The target is an archaeal PPC domain-containing protein, and the sequence used here may be just one domain of it.

Target sequence: MSTNYTVILDDNEDIFSALETFAKENEITYGMIISAKGAIKHFDIISHGQRGTVEKINYKREFEVNALSGKIDVKDGGIRIKMNALVSSSGFTPITGELLNGKVAGSLQIVIRKVDMKKMIEA

The site combines a strand near the target's N-terminus, the loop that follows it and an adjoining helix. The binder is a 124-residue nanobody, numbered sequentially rather than by an antibody scheme.

Starting design: QVQLQESGGGLVQPGGSLRLSCAASGRGGYSPRMGWFRQAPGKGREFVASINFNLGKTDYTDSVKGRFTISRDNAKNTMYLQMNNLKPEDTATYYCARKTRPSSITSPSSYGHWGQGTQVTVSS

Co-folded model of the target and the binder:
């Protein structure tokens, strides 16, 4: 019905490119990003400001990943990855929002649940 | 399940060369970091070399630097180890491995997927 996978990434790896490769290797048609442990750098994050303003903010320094969630699915023959992150760093208020890109700082471990949508629909 | 299959081992004279291959297939967790380890009789597994398939970055243990070259072919999902100027001390079973834990790239405990091994024997 569902299977948990662990993705282990090294320093400087591009997170989205690596997840795309993971999804292709494991023939993911639908996956849930459950959690992560590690840190990221050189990332863009989108958050909503007061009254619906949308802010895209670039951070070059390292932030610890406190939470990561999202989905991996297939649209029009391509892999689509959408993620929201909660990240922290000394001297900064914790940041939350949609993660658009980023690189691994040191290491990053991501837990992903593959869901077989065919089996769920047929049940 | 990730499947790893080594090939290319054999018997060579000192100073000779061998090229090991490790083909990866199957499904499982993911890490672009793969490596070669070796084990002589009565010893633990020793780190030889590693490569990150996405970045192309390589790492080698000191005793093989300049003699061994690790490489990969992303299209074939295959890792190679070119071993030149082989010495009797290089005699061991060589294992390919794929990292499954975020710990050190040189520690066998960081790798959860292993091939069956291929024997390399360097003797006159």
């Amino acid at each position: 019905m569902s299977t948990n996978y662990t993705v282990i990434l090294d320093d400087n790896e591009d997170i989205f490119s690596a997840l795309e490769t993971f999804a292709k290797e494991n023939e993911i048609t639908y996956g849930m990003i459950i959690s992560a442990k590690g840190a990221i750098k050189h990332f863009d994050i989108i958050s909503h400001g007061q009254r619906g303003t949308v802010e895209k903010i670039n951070y070059k320094r390292e932030f610890e990943v406190n939470a990561l969630s999202g989905k991996i699915d297939v649209k029009d023959g391509g892999i689509r990855i959408k993620m929201n992150a909660l990240v922290s760093s000394s001297g900064f208020t914790p940041i939350t929002g949609e993660l658009l890109n980023g690189k691994v700082a040191g290491s990053l471990q991501i837990v992903i649940r593959k869901v077989d949508m065919k089996k769920m629909i047929e049940a | 399940q990730v499947q790893l299959q080594e090939s290319g081992g054999g018997l060579v004279q000192p100073g000779g060369s061998l090229r090991l291959s490790c083909a990866a297939s199957g499904r499982g967790g993911y890490s672009p970091r793969m490596g070669w380890f070796r084990q002589a009789p009565g010893k633990g597994r020793e780190f030889v070399a590693s490569i990150n398939f996405n970045l192309g970055k390589t790492d080698y243990t000191d005793s093989v630097k300049g003699r061994f070259t690790i490489s990969r072919d992303n299209a074939k999902n295959t890792m190679y180890l070119q071993m030149n100027n082989l010495k009797p001390e290089d005699t061991a079973t060589y294992y390919c491995a794929r990292k499954t834990r975020p710990s050190s790239i040189t520690s066998p405990s960081s790798y959860g997927h292993w091939g069956q091994g291929t024997q390399v024997t360097v003797s006159s």

At the outset, the binder's Tyr30 pairs its backbone with the target's strand and rests its ring between strand and helix. Binder residues Arg27, Arg33 and Arg98 form salt bridges with the target's Glu27, Asp10 and Glu25, respectively, while CDR2 lies against Asn12 and Glu13.

Nothing here is measured in a laboratory: every structure is computed, and every outcome is a model's judgment of the interface. Each variant is compared with the working design, the best one up to that point.

## L55F and K99F

How do L55F and K99F together affect binding strength?

Prediction: Binding strength decreases.

In the working design, Leu55 of CDR2 lies against the target's Asn12 and Glu13, and Lys99 of CDR3 just reaches its Asp10. With both replaced by phenylalanine, the model cannot place the binder reliably. Large nonpolar rings may suit this acidic loop poorly, but the two effects cannot be separated. Neither substitution is kept.

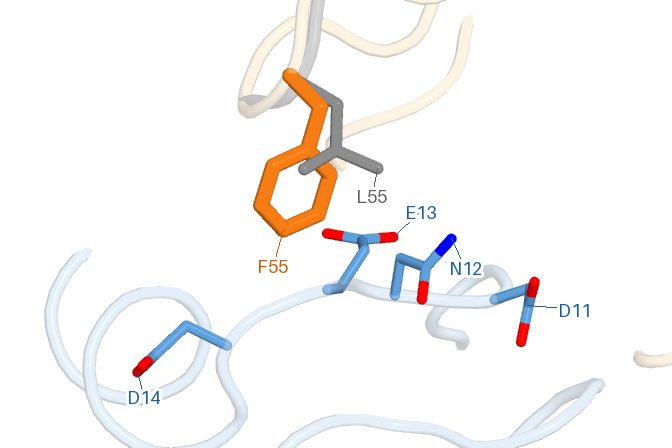
L55F near the target's Asp11, Asn12, Glu13 and Asp14, with the variant laid onto the earlier pose (old side chain gray, new one orange, target residues blue). Throughout, dashed lines are the polar contacts of just the one model drawn; the text follows the consensus of the predictions, so the two can differ.

## R101S

What is the verdict on R101S?

Prediction: Favourable, with improved binding.

The binder's Arg101, in CDR3, only grazes the target's Ile8, and the much smaller serine does the same. The contacts therefore leave the gain unexplained. R101S enters the working design.

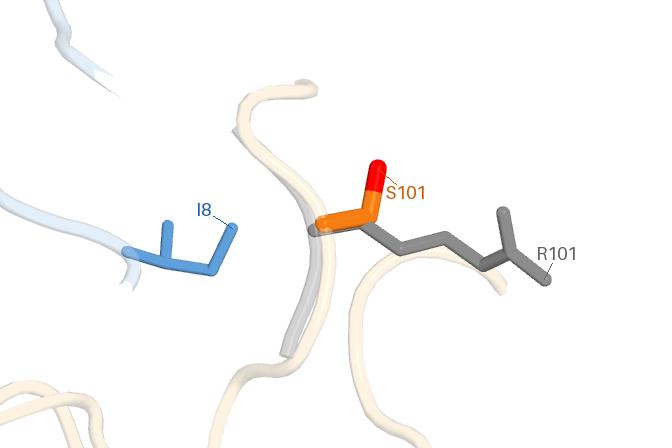
R101S beside the target's Ile8.

## Y30I and S31W

Do Y30I and S31W together compromise recognition of the target?

Prediction: Yes, recognition is severely compromised.

Tyr30 of CDR1 makes backbone hydrogen bonds with the target's Thr6 and Ile8, and packs against Val7, Leu9, Thr21, Phe22 and Glu25. Its neighbour Ser31 brushes the target's Ile8. The variant has no dependable pose. Isoleucine may fill the ring's space badly, tryptophan may crowd the strand, or both. The pair is discarded.

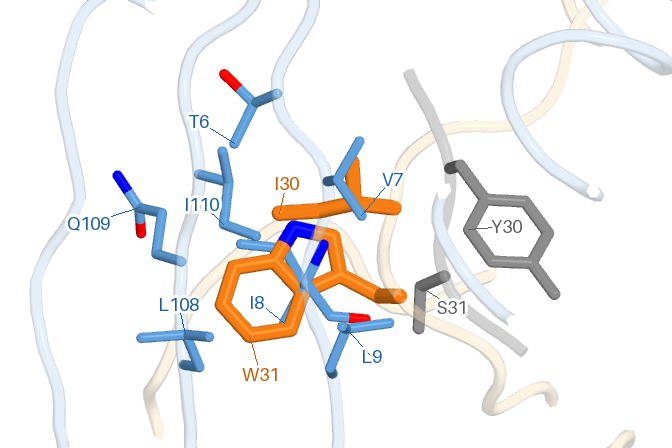
Y30I and S31W near the target's Thr6, Val7, Ile8 and Leu9, with the variant laid onto the earlier pose.

## L55V

Does L55V reduce how well the binder holds onto the target?

Prediction: Yes, the hold is reduced.

Valine is a carbon shorter than leucine and branches closer to the backbone. Where the binder's Leu55 rests on the target's Asn12 and Glu13, valine leaves the model unsure of the complex altogether. The shorter reach may matter in this background, and the working design retains leucine.

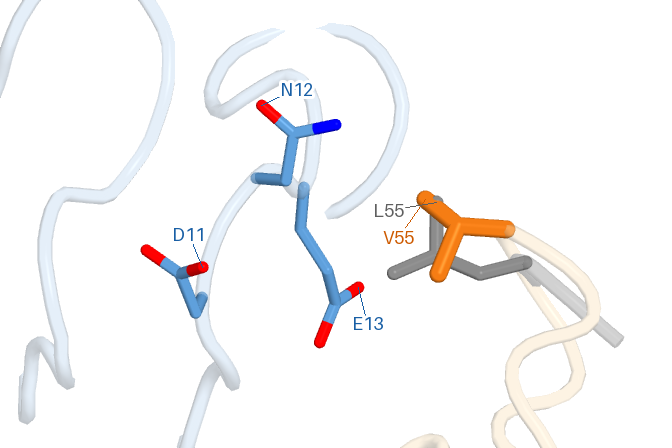
L55V beside the target's Asp11, Asn12 and Glu13.

## G29D and L55V

What impact do G29D and L55V together have on binding strength?

Prediction: Binding strength increases.

Gly29 of CDR1 has only glancing contact with the target's Tyr5 and Thr6. Aspartate packs against Thr6 and hydrogen-bonds to its backbone. In CDR2, Val55 touches Glu13 but not Asn12, and the binder's Asn52 now packs against Glu13 too.

This variant differs from the previous one only by G29D, so the aspartate accounts for the turnaround, probably by securing CDR1 to the strand. Whether valine helps alongside it is unknown. Both substitutions are carried forward.

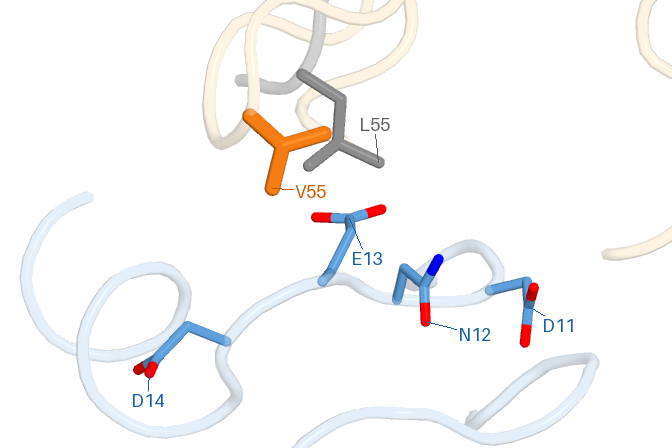
L55V beside the target's Asp11, Asn12, Glu13 and Asp14.

## R98K

How should we judge R98K?

Prediction: Unfavourable, with weaker binding.

Arg98 of CDR3 forms a salt bridge with Glu25 on the target's helix. Lysine keeps the charge but finds no lasting partner, and the binder's Ser31 also loses the packing and hydrogen bond it now makes with the target's Ile8. Arginine's longer reach and broad guanidinium group seem to matter, so it stays.

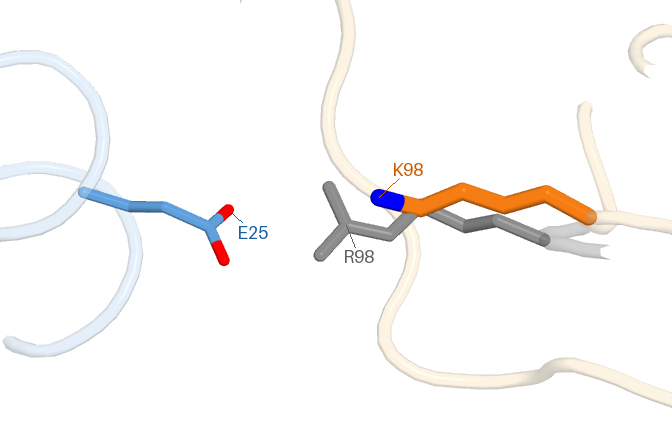
R98K beside the target's Glu25.

## S31M

Is recognition of the target compromised by S31M?

Prediction: Yes, recognition suffers greatly.

The binder's Ser31 both packs against the target's Ile8 and hydrogen-bonds to its backbone. Methionine preserves the packing but has no hydroxyl for the bond. The salt bridge between binder Lys99 and target Asp10 disappears as well. A small polar side chain appears to fit best this close to the strand, and serine remains.

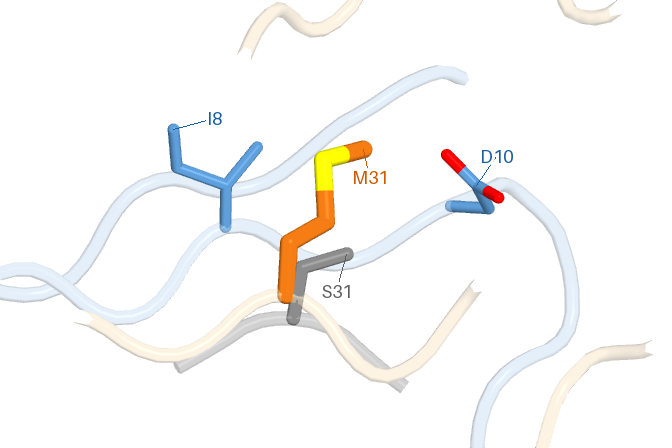
S31M beside the target's Ile8 and Asp10.

## Y30R

Does Y30R loosen the binder's hold on the target?

Prediction: Yes, the hold is greatly reduced.

Arginine maintains none of Tyr30's contacts, not even the backbone pairing with the target's Thr6 and Ile8. The pose shifts, and binder residues Arg27 and Gly28 lose their contacts with the target's Asn26, although Arg33 gains packing on Asp10. A flexible, charged chain is probably a poor substitute for a ring beside the target's Val7 and Phe22. The variant is dropped.

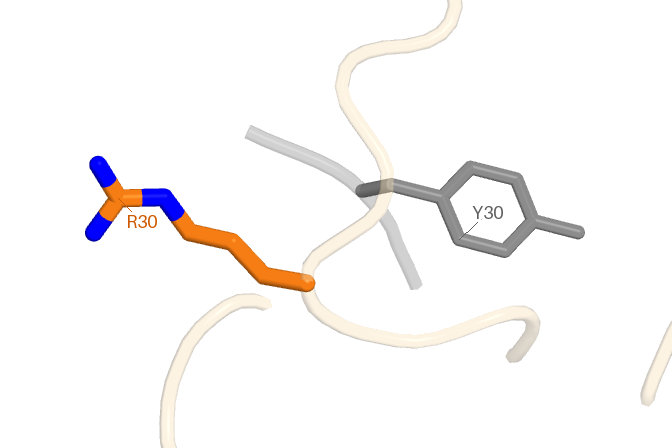
Y30R, with the old binder laid onto the new pose and no target residue close enough to be drawn.

## T100I

What does T100I do to binding strength?

Prediction: Binding strength increases.

Thr100 of CDR3 makes only slight contact with the target's Ile8, as does the isoleucine that replaces it. Exchanging a hydroxyl for hydrocarbon could suit that nonpolar neighbour, but no new contact confirms this. T100I joins the working design.

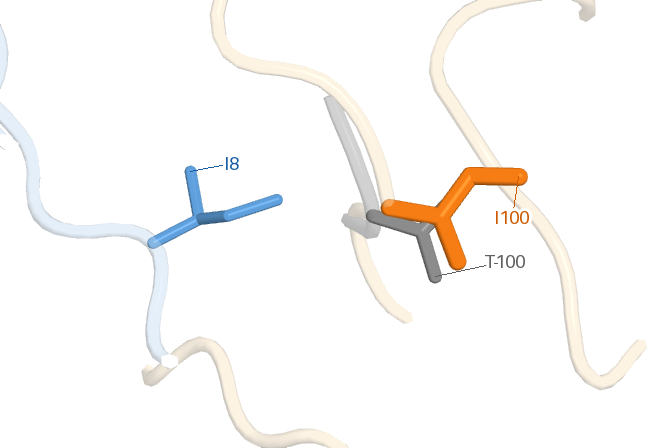
T100I beside the target's Ile8.

## Y30H

What is the verdict on Y30H?

Prediction: Unfavourable, with much weaker binding.

Histidine offers an aromatic ring, but one smaller and more polar than tyrosine's. The binder's Tyr30 spans the target's Val7, Thr21, Phe22 and Glu25, whereas the histidine variant yields no trustworthy pose. Taken with the other replacements here, this suggests that the site needs tyrosine's size and nonpolar face. Tyr30 is retained.

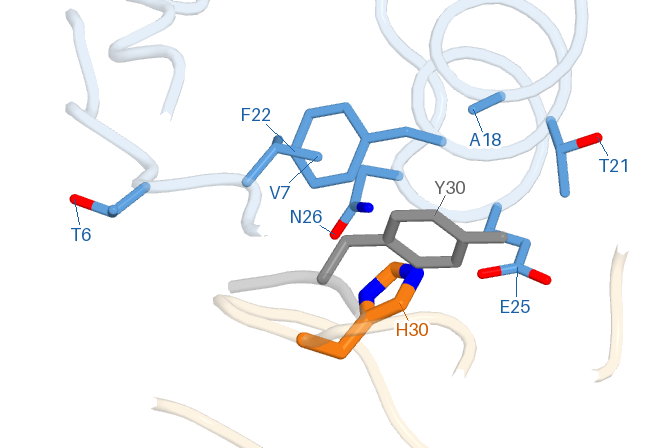
Y30H among the target's Thr6, Val7, Ala18, Thr21, Phe22, Glu25 and Asn26.

## N54Y

Does N54Y compromise recognition of the target?

Prediction: Yes, recognition is badly impaired.

Asn54 of CDR2 hydrogen-bonds to the target's Glu13. With tyrosine there, the model no longer settles on a convincing complex. Tyrosine can also donate a hydrogen bond, but its hydroxyl sits much farther out, on a ring that may be too bulky for this spot. The substitution is set aside.

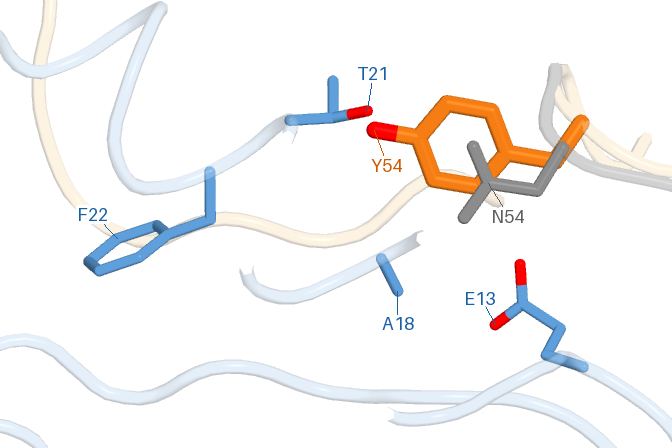
N54Y near the target's Glu13, Ala18, Thr21 and Phe22.

## P32K

Does P32K reduce the binder's grip on the target?

Prediction: Yes, the grip is far weaker.

Pro32 of CDR1 nestles against the target's Leu9 and Glu13. Lysine gives up that packing and forms a salt bridge with Glu25. The binder's Tyr30 trades contact with Glu25 for Leu9, and its Arg27 comes away from Asn26. The new charge pair apparently cannot make up for proline's compact fit and rigid backbone. Proline stays.

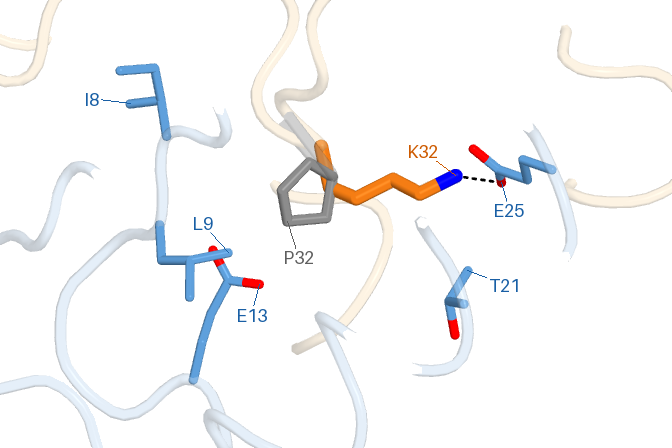
P32K near the target's Ile8, Leu9, Glu13, Thr21 and Glu25.

## P32W

How does P32W change binding strength?

Prediction: Binding strength decreases sharply.

Tryptophan offers far more nonpolar surface than the binder's Pro32, yet the snug contact with the target's Leu9 and Glu13 gives way to an uncertain pose. Like lysine, it is larger and frees the backbone, so crowding or a less rigid CDR1 could explain both results. The working design is unchanged.

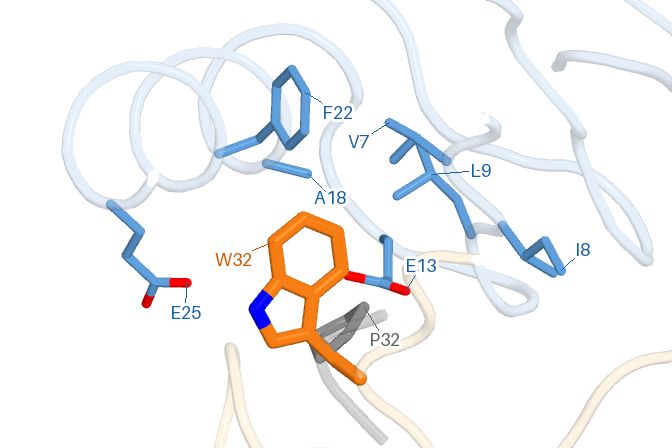
P32W among the target's Val7, Leu9, Glu13, Ala18, Phe22 and Glu25.

## R27F

How should we judge R27F?

Prediction: Favourable, with improved binding.

Arg27 of CDR1 packs against the target's Asn26 and forms a salt bridge with Glu27, but it also lies near the positively charged Lys114. Phenylalanine packs against both Asn26 and Glu27 and carries no charge. Relief from repulsion, together with that packing, may outweigh the lost bridge.

Other changes could contribute too. The binder's Asn54 swaps its hydrogen bond to the target's Glu13 for packing, and bonds instead to Ser17 and the backbone of Asp14. Binder Pro102 stops packing against Ile8. R27F is adopted.

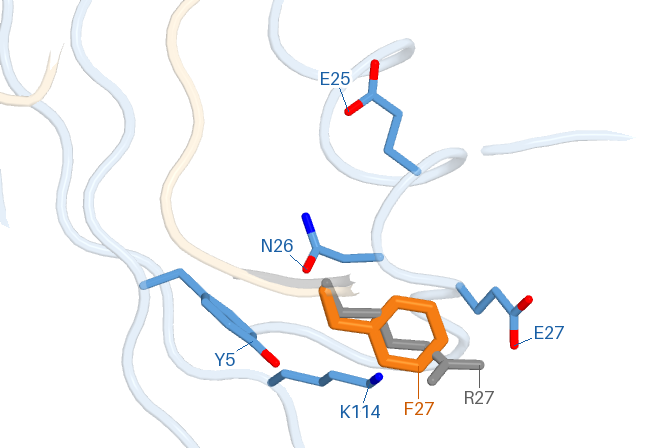
R27F near the target's Tyr5, Glu25, Asn26, Glu27 and Lys114.

## D29Y

Is recognition of the target compromised by D29Y?

Prediction: Yes, recognition is heavily compromised.

Tyrosine packs against the target's Thr6 and Ile8, but the hydrogen bond from the binder's Asp29 to the Thr6 backbone is gone. CDR1 also rearranges. Its Phe27 leaves the target's Asn26 and Glu27 for Thr3 and Tyr5, and its Gly28 bonds to the backbone of Thr6 instead of to Asn26. The extra packing seems a poor exchange for the hold on the end of the helix. Asp29 is kept.

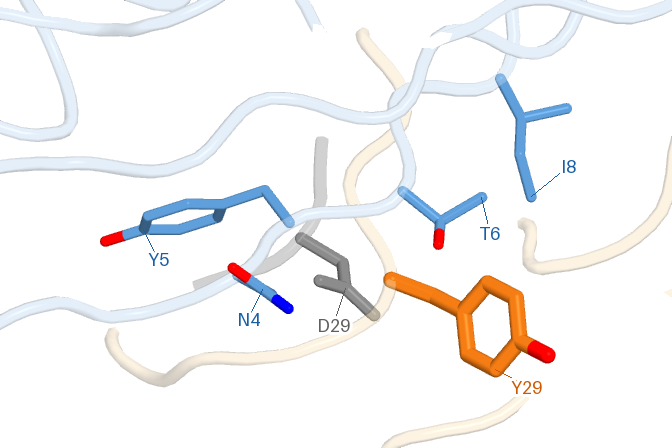
D29Y beside the target's Asn4, Tyr5, Thr6 and Ile8.

## The resulting design

The best design overall carries R27F, G29D, L55V, T100I and R101S. Its interface is modelled with confidence, and it is predicted to bind far better than the starting design.

Final sequence: QVQLQESGGGLVQPGGSLRLSCAASGFGDYSPRMGWFRQAPGKGREFVASINFNVGKTDYTDSVKGRFTISRDNAKNTMYLQMNNLKPEDTATYYCARKISPSSITSPSSYGHWGQGTQVTVSS

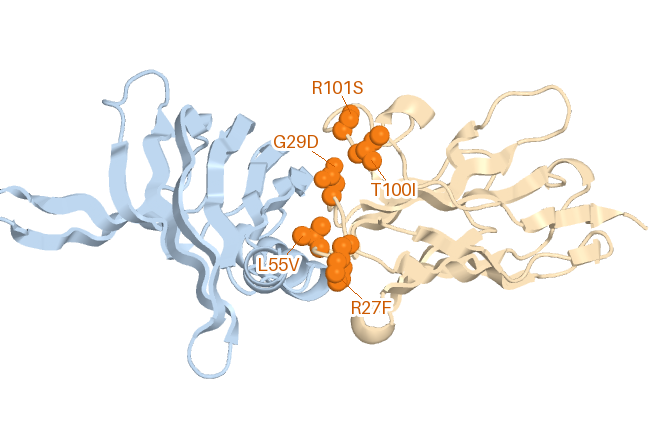
The whole final complex, with the target pale blue, the binder pale orange and the side chains that differ from the start as orange spheres.

## What this target wants

The predictions favour a CDR1 fitted closely to the target's strand and helix. Binder Tyr30 is central, pairing with the backbone of Thr6 and Ile8 while its ring packs against Val7, Thr21, Phe22 and Glu25. Around it, they favour short polar side chains that bond to the strand's backbone (Asp29 and Ser31), a compact proline at position 32, and phenylalanine over arginine at position 27, near the target's Lys114.

Beyond CDR1, arginine is preferred to lysine at binder position 98, opposite Glu25. The binder's Arg33 and Lys99 pair with Asp10, and its Asn52 and Asn54 supply hydrogen bonds around Glu13, though Arg33 and Asn52 are never varied. Ile100 and Ser101 are favoured for reasons the contacts do not reveal, while Val55 succeeds only in the company of Asp29.

The predictions argue against replacing binder Tyr30, putting bulky side chains at positions 29, 31, 32 or 54, or giving up close packing at position 32 for a salt bridge.